Designing a binder for this site meant satisfying two different surfaces at once. One is an exposed β-strand, whose backbone groups look for hydrogen-bonding partners. The other is a neighboring helix, where greasy patches sit among polar and charged groups. The target is 8-oxo-dGTP pyrophosphatase MutT from Actinomycetes, a member of the NUDIX family, known for clearing oxidized guanine nucleotides. Everything below, structures and binding outcomes alike, was computed from modelled interfaces; nothing was measured.

Target sequence: MEANDIDWSGPQGSFKLRAAGVVSDGERVLVCAVDGIDGWFLPGGRVRFGEDSAAGLRRELWEELGVRVSVDGGPLLVAEGIRDAGGVIHQEVCFYYPVAWPERVPPEPVTGRDGNRFRWVRFDDLAGLPFLPPEILGVLTGRVGGLRHVCFDRRAPRPAERGKSPDHGGMTGRRA

Starting binder, 66 residues: MIRVSVEEDVSPDSVRFRLAVEDDDGNRLTSVETFYDEDGKLDLEEARKYVEASLKAQKRYLEARR

Folding the sequences together gives this model.
């Protein structure tokens, strides 16, 4: 974990800026898993201060896989996520880019670093995996041109419905 | 039991879906999925197929966490 990551924590919660790749060899997409996370997700990582999200994605794929990729277009999807874990709000923005696996690099075997496990999965088989975040799966498995935007929220329904005390929170905590 | 709600808002330049998936224990996922048109190529039926896949994944996620 680099000190220059855009990964902020404070009294209000945490924030990450991430980039991830829909890394494909034409028929399959690369997914990864790590210990402690129950599910499969797209490879990528945190963006650093001083780089844009495409550059961050290229760097992460090089660091994790030793593969030099091009990211030639804009993002396919921008996702915003909010979750509550133990009373702490975690929020992120993730840019998802289409990435072609380099033709000169064999797609298998894929060996990851830092305990990451990688797996090629056909696009048609993604719905059979415990995929994270589940809210973006449909956008990734069927293609329509143009940018997509997904906001997802995994918090309790409303703060006023949580406790005994009649709190006046909105749907997402502090909607003023 | 898993309850699902879907609200669809169709505009000339986009279609937006507001999704909610909730179990009997109060665990809930909400999302807004927006598909923007590009050169008149936005296909509402294709967008609905994508949303159906997203709902399946969200139901699976809640079921695994029960």
């Amino acid at each position: 974990m680099e000190a220059n990551d855009i990964d902020w924590s404070g009294p209000q919660g945490s924030f990450k800026l991430r980039a991830a790749g829909v890394v494909s060899d034409g028929e399959r997409v690369l997914v990864c898993a790590v210990d402690g996370i129950d599910g499969w997700f797209l490879p990528g990582g945190r963006v650093r201060f001083g780089e844009d999200s495409a550059a961050g994605l290229r760097r992460e794929l090089w660091e994790e896989l030793g593969v030099r990729v091009s990211v030639d277009g804009g993002p396919l999807l921008v996702a915003e996520g909010i979750r509550d874990a133990g009373g702490v709000i975690h929020q992120e923005v993730c840019f998802y880019y289409p990435v072609a696996w380099p033709e000169r690099v064999p797609p298998e075997p894929v060996t990851g670093r830092d305990g990451n496990r990688f797996r090629w999965v056909r696009f048609d088989d993604l719905a059979g995996l415990p995929f994270l975040p589940p809210e973006i799966l449909g956008v990734l498995t069927g293609r329509v041109g143009g940018l997509r935007h997904v906001c997802f929220d995994r918090r309790a329904p409303r703060p006023a419905e949580r406790g005994k005390s009649p709190d006046h929170g909105g749907m997402t905590g502090r909607r003023a | 039991m898993i309850r699902v709600s879907v609200e669809e808002d169709v505009s000339p330049d986009s279609v937006r879906f507001r999704l909610a998936v909730e179990d009997d224990d109060g665990n809930r996922l909400t999302s807004v999925e927006t598909f923007y048109d590009e050169d008149g190529k936005l296909d509402l039926e294709e967008a609905r197929k994508y949303v159906e896949a997203s709902l399946k994944a969200q139901k699976r996620y809640l079921e695994a966490r029960r």

In the starting model, the binder's third strand ran along the target's strand. Thr30, Val32, Thr34 and Tyr36 made backbone hydrogen bonds to the target's Asp153, Cys151, His149 and Leu147. The binder's helix lay over the target's helix: Ala57 touched Pro134 and Leu137, the side chains of Ser54 and Arg60 hydrogen-bonded to the backbone of Glu135 and Ala127, and Tyr50 and Tyr61 added aromatic contacts.

The first mutation was T30I, in the binder's pairing strand. Thr30 held the target's Asp153 twice, through its own backbone and through a side-chain hydrogen bond to the Asp153 backbone. The mutation was predicted to weaken binding greatly, so the starting binder remained the best design so far. The model could not place Ile30 with confidence. Isoleucine is similar in size but has no hydroxyl, so the loss of that polar contact probably mattered.

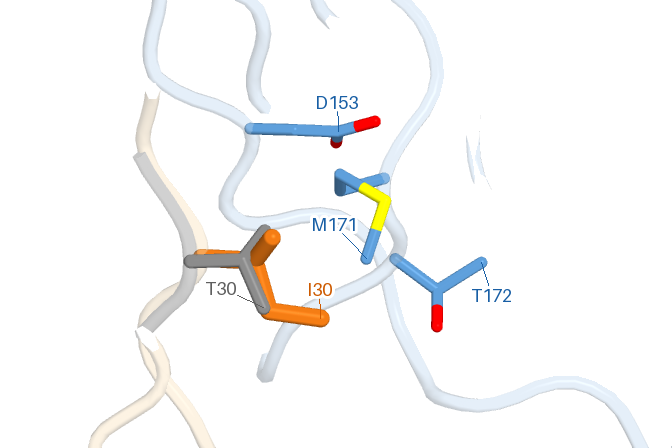
Close-up of T30I, with the old side chain in gray, the new one in orange, and the target's Asp153, Met171 and Thr172 in blue. Here and below, any dashes link polar atoms that lie close in one sampled model; some don't hold up in repeat predictions, and the text doesn't count them.

Next came E38F, in the loop after the strand, where Glu38 rested against the target's Gly145 and Gly146. Predicted affinity was plainly lower than for the best design so far, and the mutation was dropped. Phe38 kept no lasting contact with the target. Two glycines offer little for a large aromatic ring to grip, which may be why.

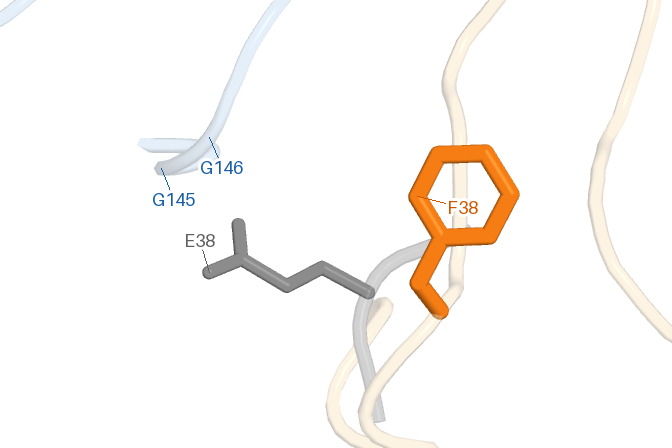
Close-up of E38F, with the target's Gly145 and Gly146.

A53F tested the binder's helix, where little Ala53 only grazed the target's Gly138 and Thr141. Binding was computed to be about unchanged, and Ala53 stayed. Phe53 made light contact with Leu137, Gly138 and Thr141, while the binder's Lys56 now touched the target's Ala127. The added bulk apparently fitted without earning much.

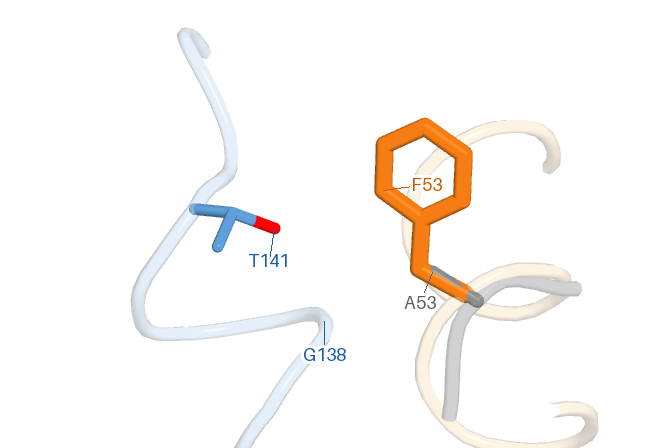
Close-up of A53F, with the target's Gly138 and Thr141.

Three helix mutations were then combined: A57G, R60E and R65K. Ala57 sat on the target's Pro134 and Leu137, Arg60 reached the backbone of Ala127 through its side chain, and Arg65 had no steady contact. Together they were expected to hurt binding badly, and the best design so far stood. Gly57 and Glu60 kept only faint contacts, and Lys65 made none. Lost greasy surface at 57 and the lost hydrogen bond at 60 are both plausible causes, but the design could not separate them.

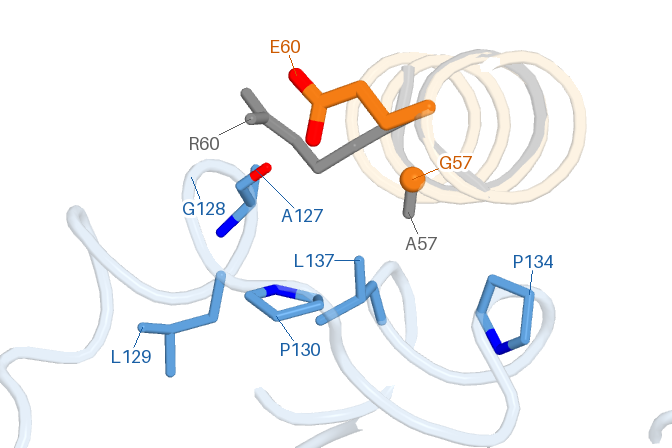
Close-up of R60E and A57G, with the target's Ala127, Gly128, Leu129, Pro130, Pro134 and Leu137.

V32E, E38D and A53G were also made together. Val32 paired with the target's Cys151 through its backbone, Glu38 lay on the two glycines, and Ala53 brushed the target's helix. This design was predicted to bind far more weakly than the best design so far, and was set aside. None of the three new residues was placed confidently. A charge at position 32, in the middle of the paired strand, is the likeliest suspect, though not an isolated one.

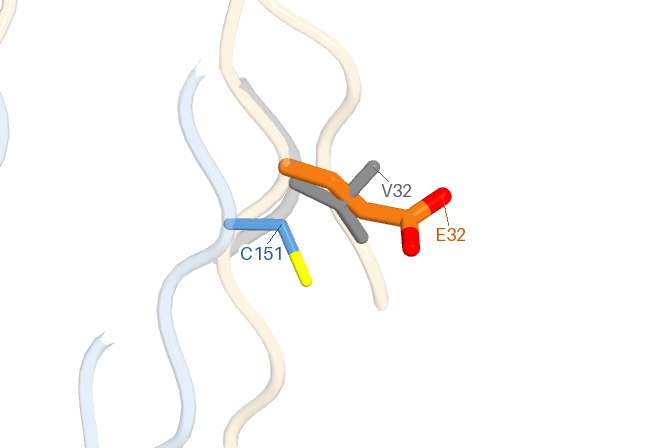
Close-up of V32E, with the target's Cys151.

T30A, S31M and E38S returned to the strand and its loop. Besides the contacts of Thr30 and Glu38 already described, Ser31 touched the target's Glu135 and Phe152. The combination was computed to be strongly unfavorable, and the best design so far did not change. The model gave no trustworthy position for any of the three. Alanine, like isoleucine, lacks threonine's hydroxyl, which may have contributed; the long methionine may have as well.

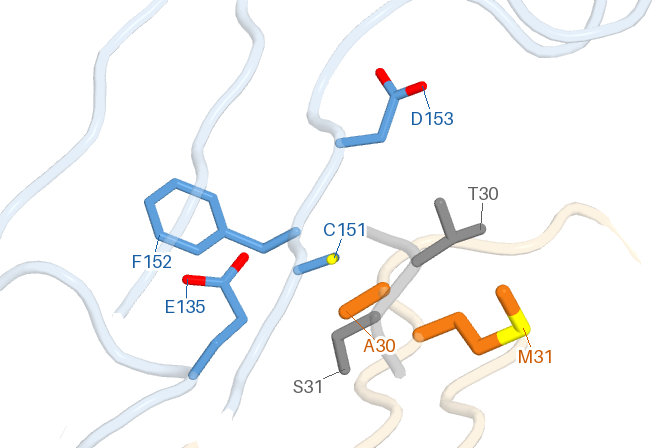
Close-up of T30A and S31M, laid onto the earlier design's pose, with the target's Glu135, Cys151, Phe152 and Asp153.

E33H changed a strand residue whose side chain lay against the target's Val150. Predicted affinity was higher, a plain gain, and His33 was carried forward into a new best design. His33 still covered Val150, while the binder's Ser54 now also touched Glu135 and hydrogen-bonded to the backbone of Gly138. Histidine removes a negative charge from a spot beside a greasy valine, which probably suited it better.

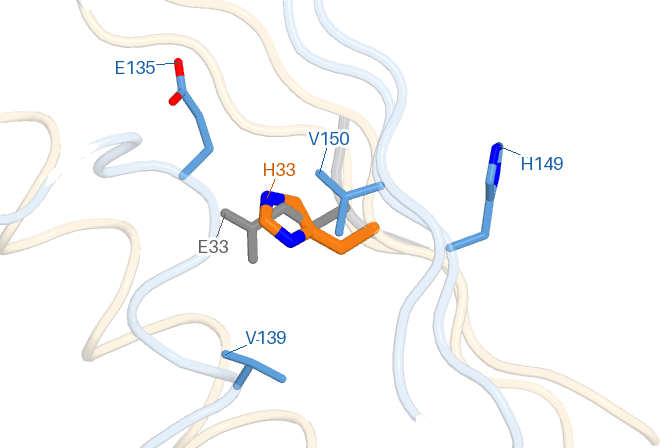
Close-up of E33H, with the target's Glu135, Val139, His149 and Val150.

With His33 in place, Y36E, A57I and R65H were combined. Tyr36 paired with the target's Leu147 through its backbone, Ala57 covered Pro134 and Leu137, and Arg65 still touched nothing steadily. The design was predicted to be far weaker than the best design so far, and all three mutations were discarded. No new residue had a reliable pose. Isoleucine may be too bulky for the snug place held by Ala57, but Y36E could equally be to blame.

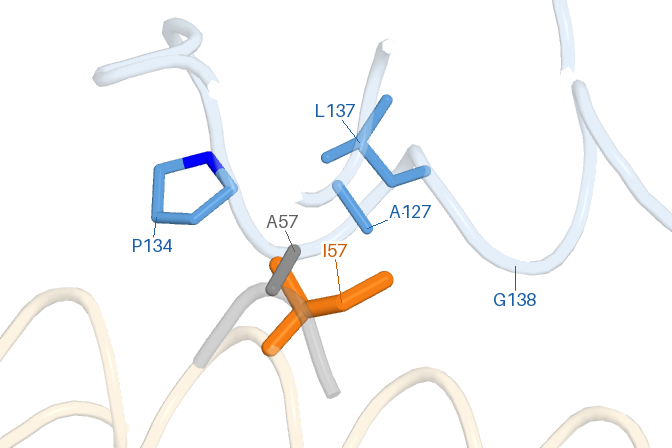
Close-up of A57I, with the target's Ala127, Pro134, Leu137 and Gly138.

H33I, S54I and A57N followed as a set. His33 lay on the target's Val150, Ser54 hydrogen-bonded through its side chain to the backbone of Glu135 and Gly138, and Ala57 kept its greasy contacts. Binding was computed to suffer severely, leaving the best design so far in place. Again the model was unsure where the new side chains belonged. Isoleucine at 54 cannot make serine's hydrogen bonds, a likely part of the loss, though the other two changes cloud the reading.

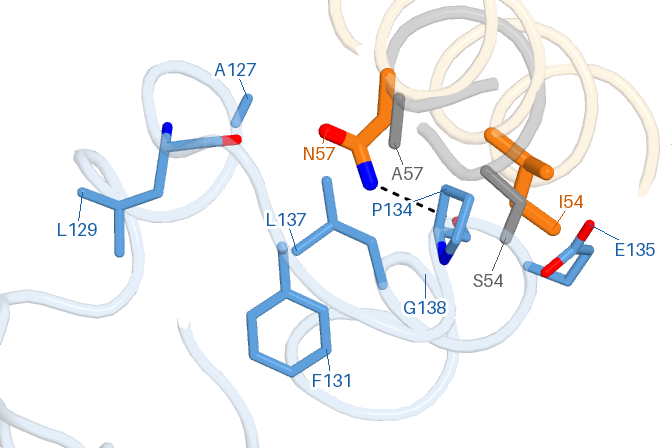
Close-up of A57N and S54I, with the target's Ala127, Leu129, Phe131, Pro134, Glu135, Leu137 and Gly138.

L29K was made alone, near the start of the pairing strand, where Leu29 lay against the target's Arg154. It was expected to hurt binding greatly, and Leu29 was kept. Yet Lys29 still touched Arg154 and even gained a side-chain hydrogen bond to its backbone. Elsewhere, the binder's Tyr50 and Tyr61 lost their contacts with Arg148 and Arg154. Placing one positive charge beside another probably outweighed the new bond.

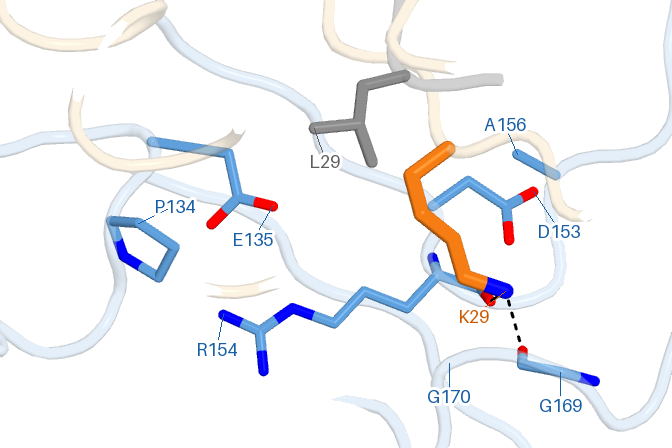
Close-up of L29K, with the target's Pro134, Glu135, Asp153, Arg154, Ala156, Gly169 and Gly170.

L62F enlarged a helix residue that had no steady contact with the target. Predicted affinity barely moved from that of the best design so far, and Leu62 was retained. Phe62 made no steady contact either, which agrees with the flat result.

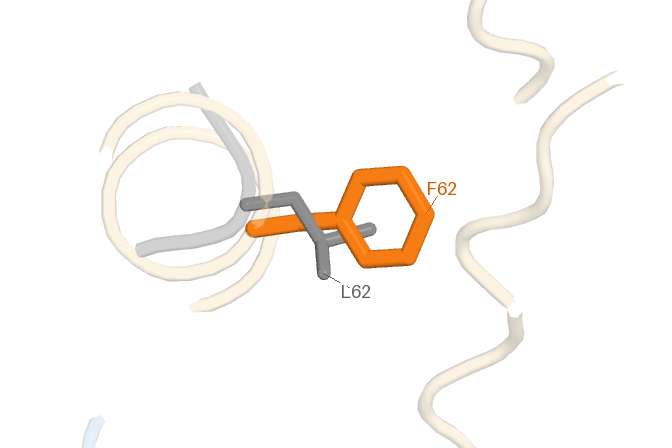
Close-up of L62F, where no target residue is close enough to be drawn.

T34I, Q58M and R65Q were tried together. Thr34 paired with the target's His149 through its backbone, Gln58 lay on Pro134 and Glu135, and Arg65 was free of the target. The set was predicted to weaken binding drastically, so the best design so far carried on unchanged. All three residues lacked a dependable pose. Methionine gives up the polar group that glutamine offers near Glu135, but the contacts do not show which mutation did the damage.

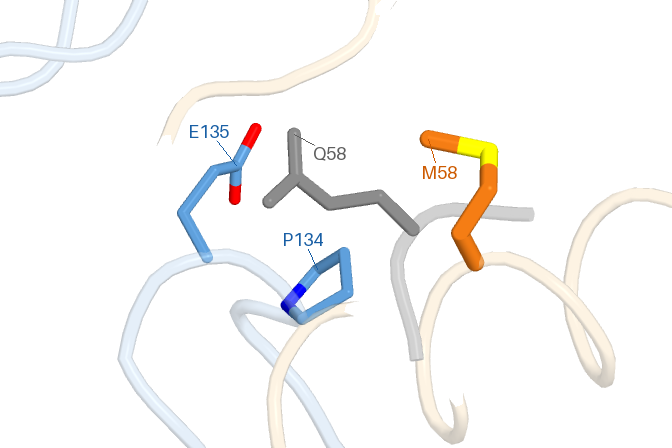
Close-up of Q58M, laid onto the earlier design's pose, with the target's Pro134 and Glu135.

R65S then changed position 65 by itself. Arg65 had no steady partner on the target. Binding was computed to stay about level with the best design so far, and Arg65 remained. Ser65 found no steady contact, so swapping a long charged chain for a short polar one had little to act on.

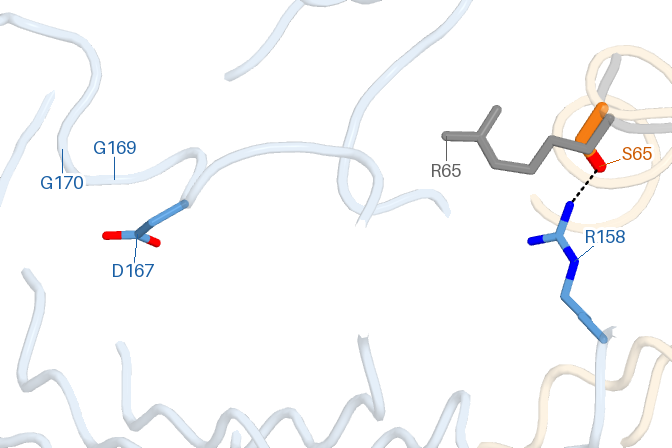
Close-up of R65S, with the target's Arg158, Asp167, Gly169 and Gly170.

Y50E replaced an aromatic residue on the binder's helix that touched the target's Gly138, Val139 and Arg148. It was predicted to strengthen binding by a large margin, and Glu50 joined His33 in the new best design. Glu50 kept Gly138 and Val139 and formed a salt bridge with Arg148. The binder's Tyr36 gained contacts with Leu147 and His149, while Glu38 lost Gly146 and Tyr61 lost Arg154. Pairing opposite charges is the simplest explanation.

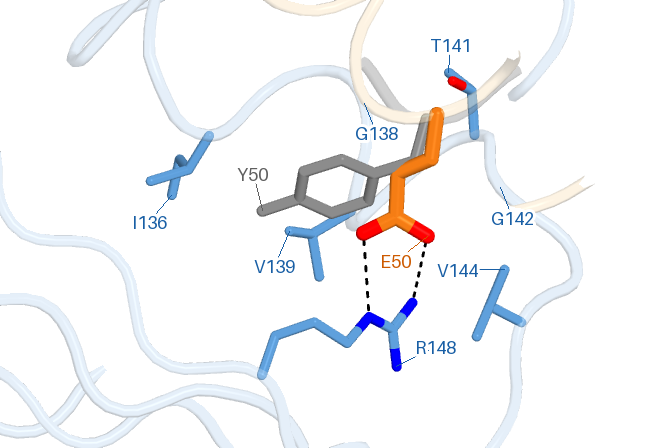
Close-up of Y50E, with the target's Ile136, Gly138, Val139, Thr141, Gly142, Val144 and Arg148.

R65Q, now made alone, again altered a residue without steady target contact. The computed effect was negligible, and Arg65 stayed in the best design so far. Gln65 touched nothing steadily, although the binder's Arg28 picked up a contact with the target's Pro157. That small gain evidently changed little.

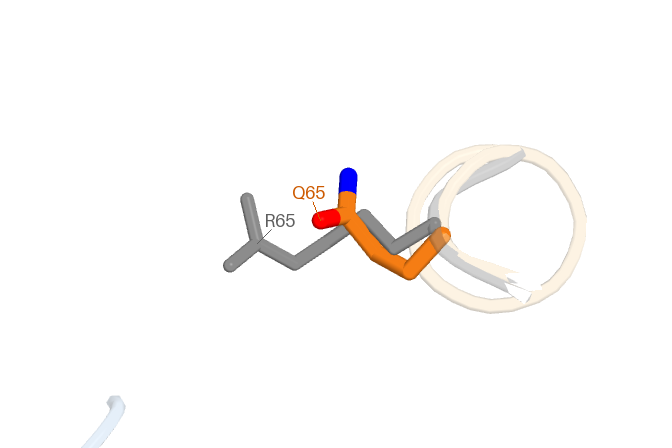
Close-up of R65Q, where no target residue is close enough to be drawn.

S31A, A53I and R66Q were introduced together. Ser31 touched the target's Glu135 and Phe152, Ala53 only skimmed Leu137, Gly138 and Thr141, and Arg66 had no steady contact. The trio was computed to be favorable, a plain improvement, and all three were carried forward. Ala31 kept both its contacts, Ile53 settled firmly on Ala127, Leu137, Gly138 and Thr141, and Gln66 stayed free. Arg28 gained a backbone hydrogen bond with Arg155, and His33 a side-chain one to the backbone of Glu135. Greater greasy contact at 53 is a reasonable explanation, but the three were never separated.

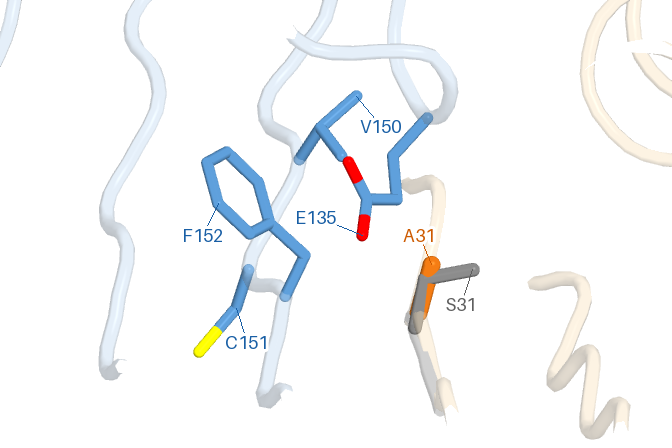
Close-up of S31A, with the target's Glu135, Val150, Cys151 and Phe152.

R28H changed the residue whose backbone paired with the target's Arg155. Predicted affinity was essentially the same, and Arg28 was kept. His28 preserved the backbone bond, which may be why the side chain counted for so little.

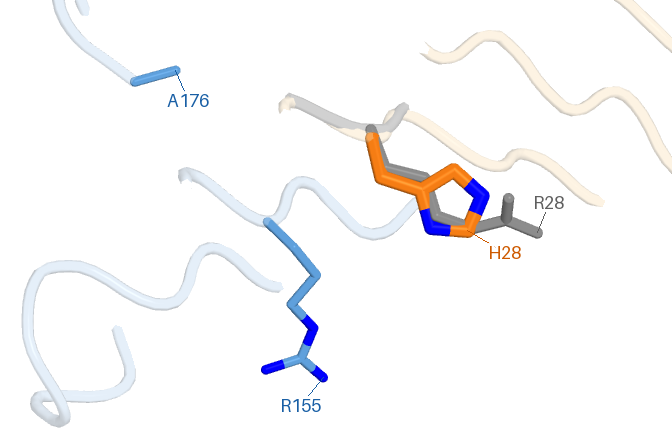
Close-up of R28H, with the target's Arg155 and Ala176.

The best design overall therefore carried S31A, E33H, Y50E, A53I and R66Q, and its predicted affinity was far higher than that of the starting binder.

Final binder: MIRVSVEEDVSPDSVRFRLAVEDDDGNRLTAVHTFYDEDGKLDLEEARKEVEISLKAQKRYLEARQ

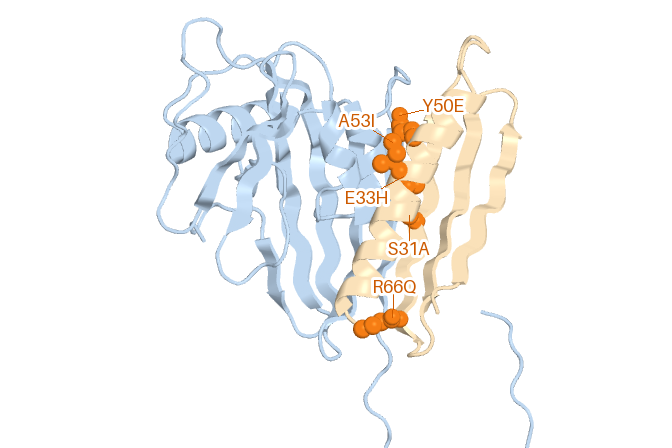
The whole final complex, with the target in pale blue, the binder in pale orange, and the side chains that differ from the start shown as orange spheres.

The predictions favored a binder that pairs its strand with the target's residues 149 to 155 and lays a closely fitted helix over residues 127 to 141. On the strand, position 30 favored threonine, and position 29 favored a greasy leucine over a lysine beside Arg154. Position 33 favored histidine over glutamate against Val150. Position 31 accepted small alanine within an improved set, while methionine appeared only in a set that failed. Valine at 32 and threonine at 34 belonged to the best design, and their replacements were tested only in failing combinations.

On the helix, the clearest lesson was position 50, where an acidic side chain could meet Arg148. Position 53 tolerated phenylalanine and, within the improved set, held a well-packed isoleucine. Small alanine at 57, hydrogen-bonding serine at 54 and arginine at 60 look worth keeping, though the evidence comes from combined mutations. Positions 62 and 65 had little predicted influence when changed alone, as did the side chain at 28. What the predictions warned against most clearly was a positive charge at 29, loss of threonine's hydroxyl at 30, and a bulky aromatic ring at 38.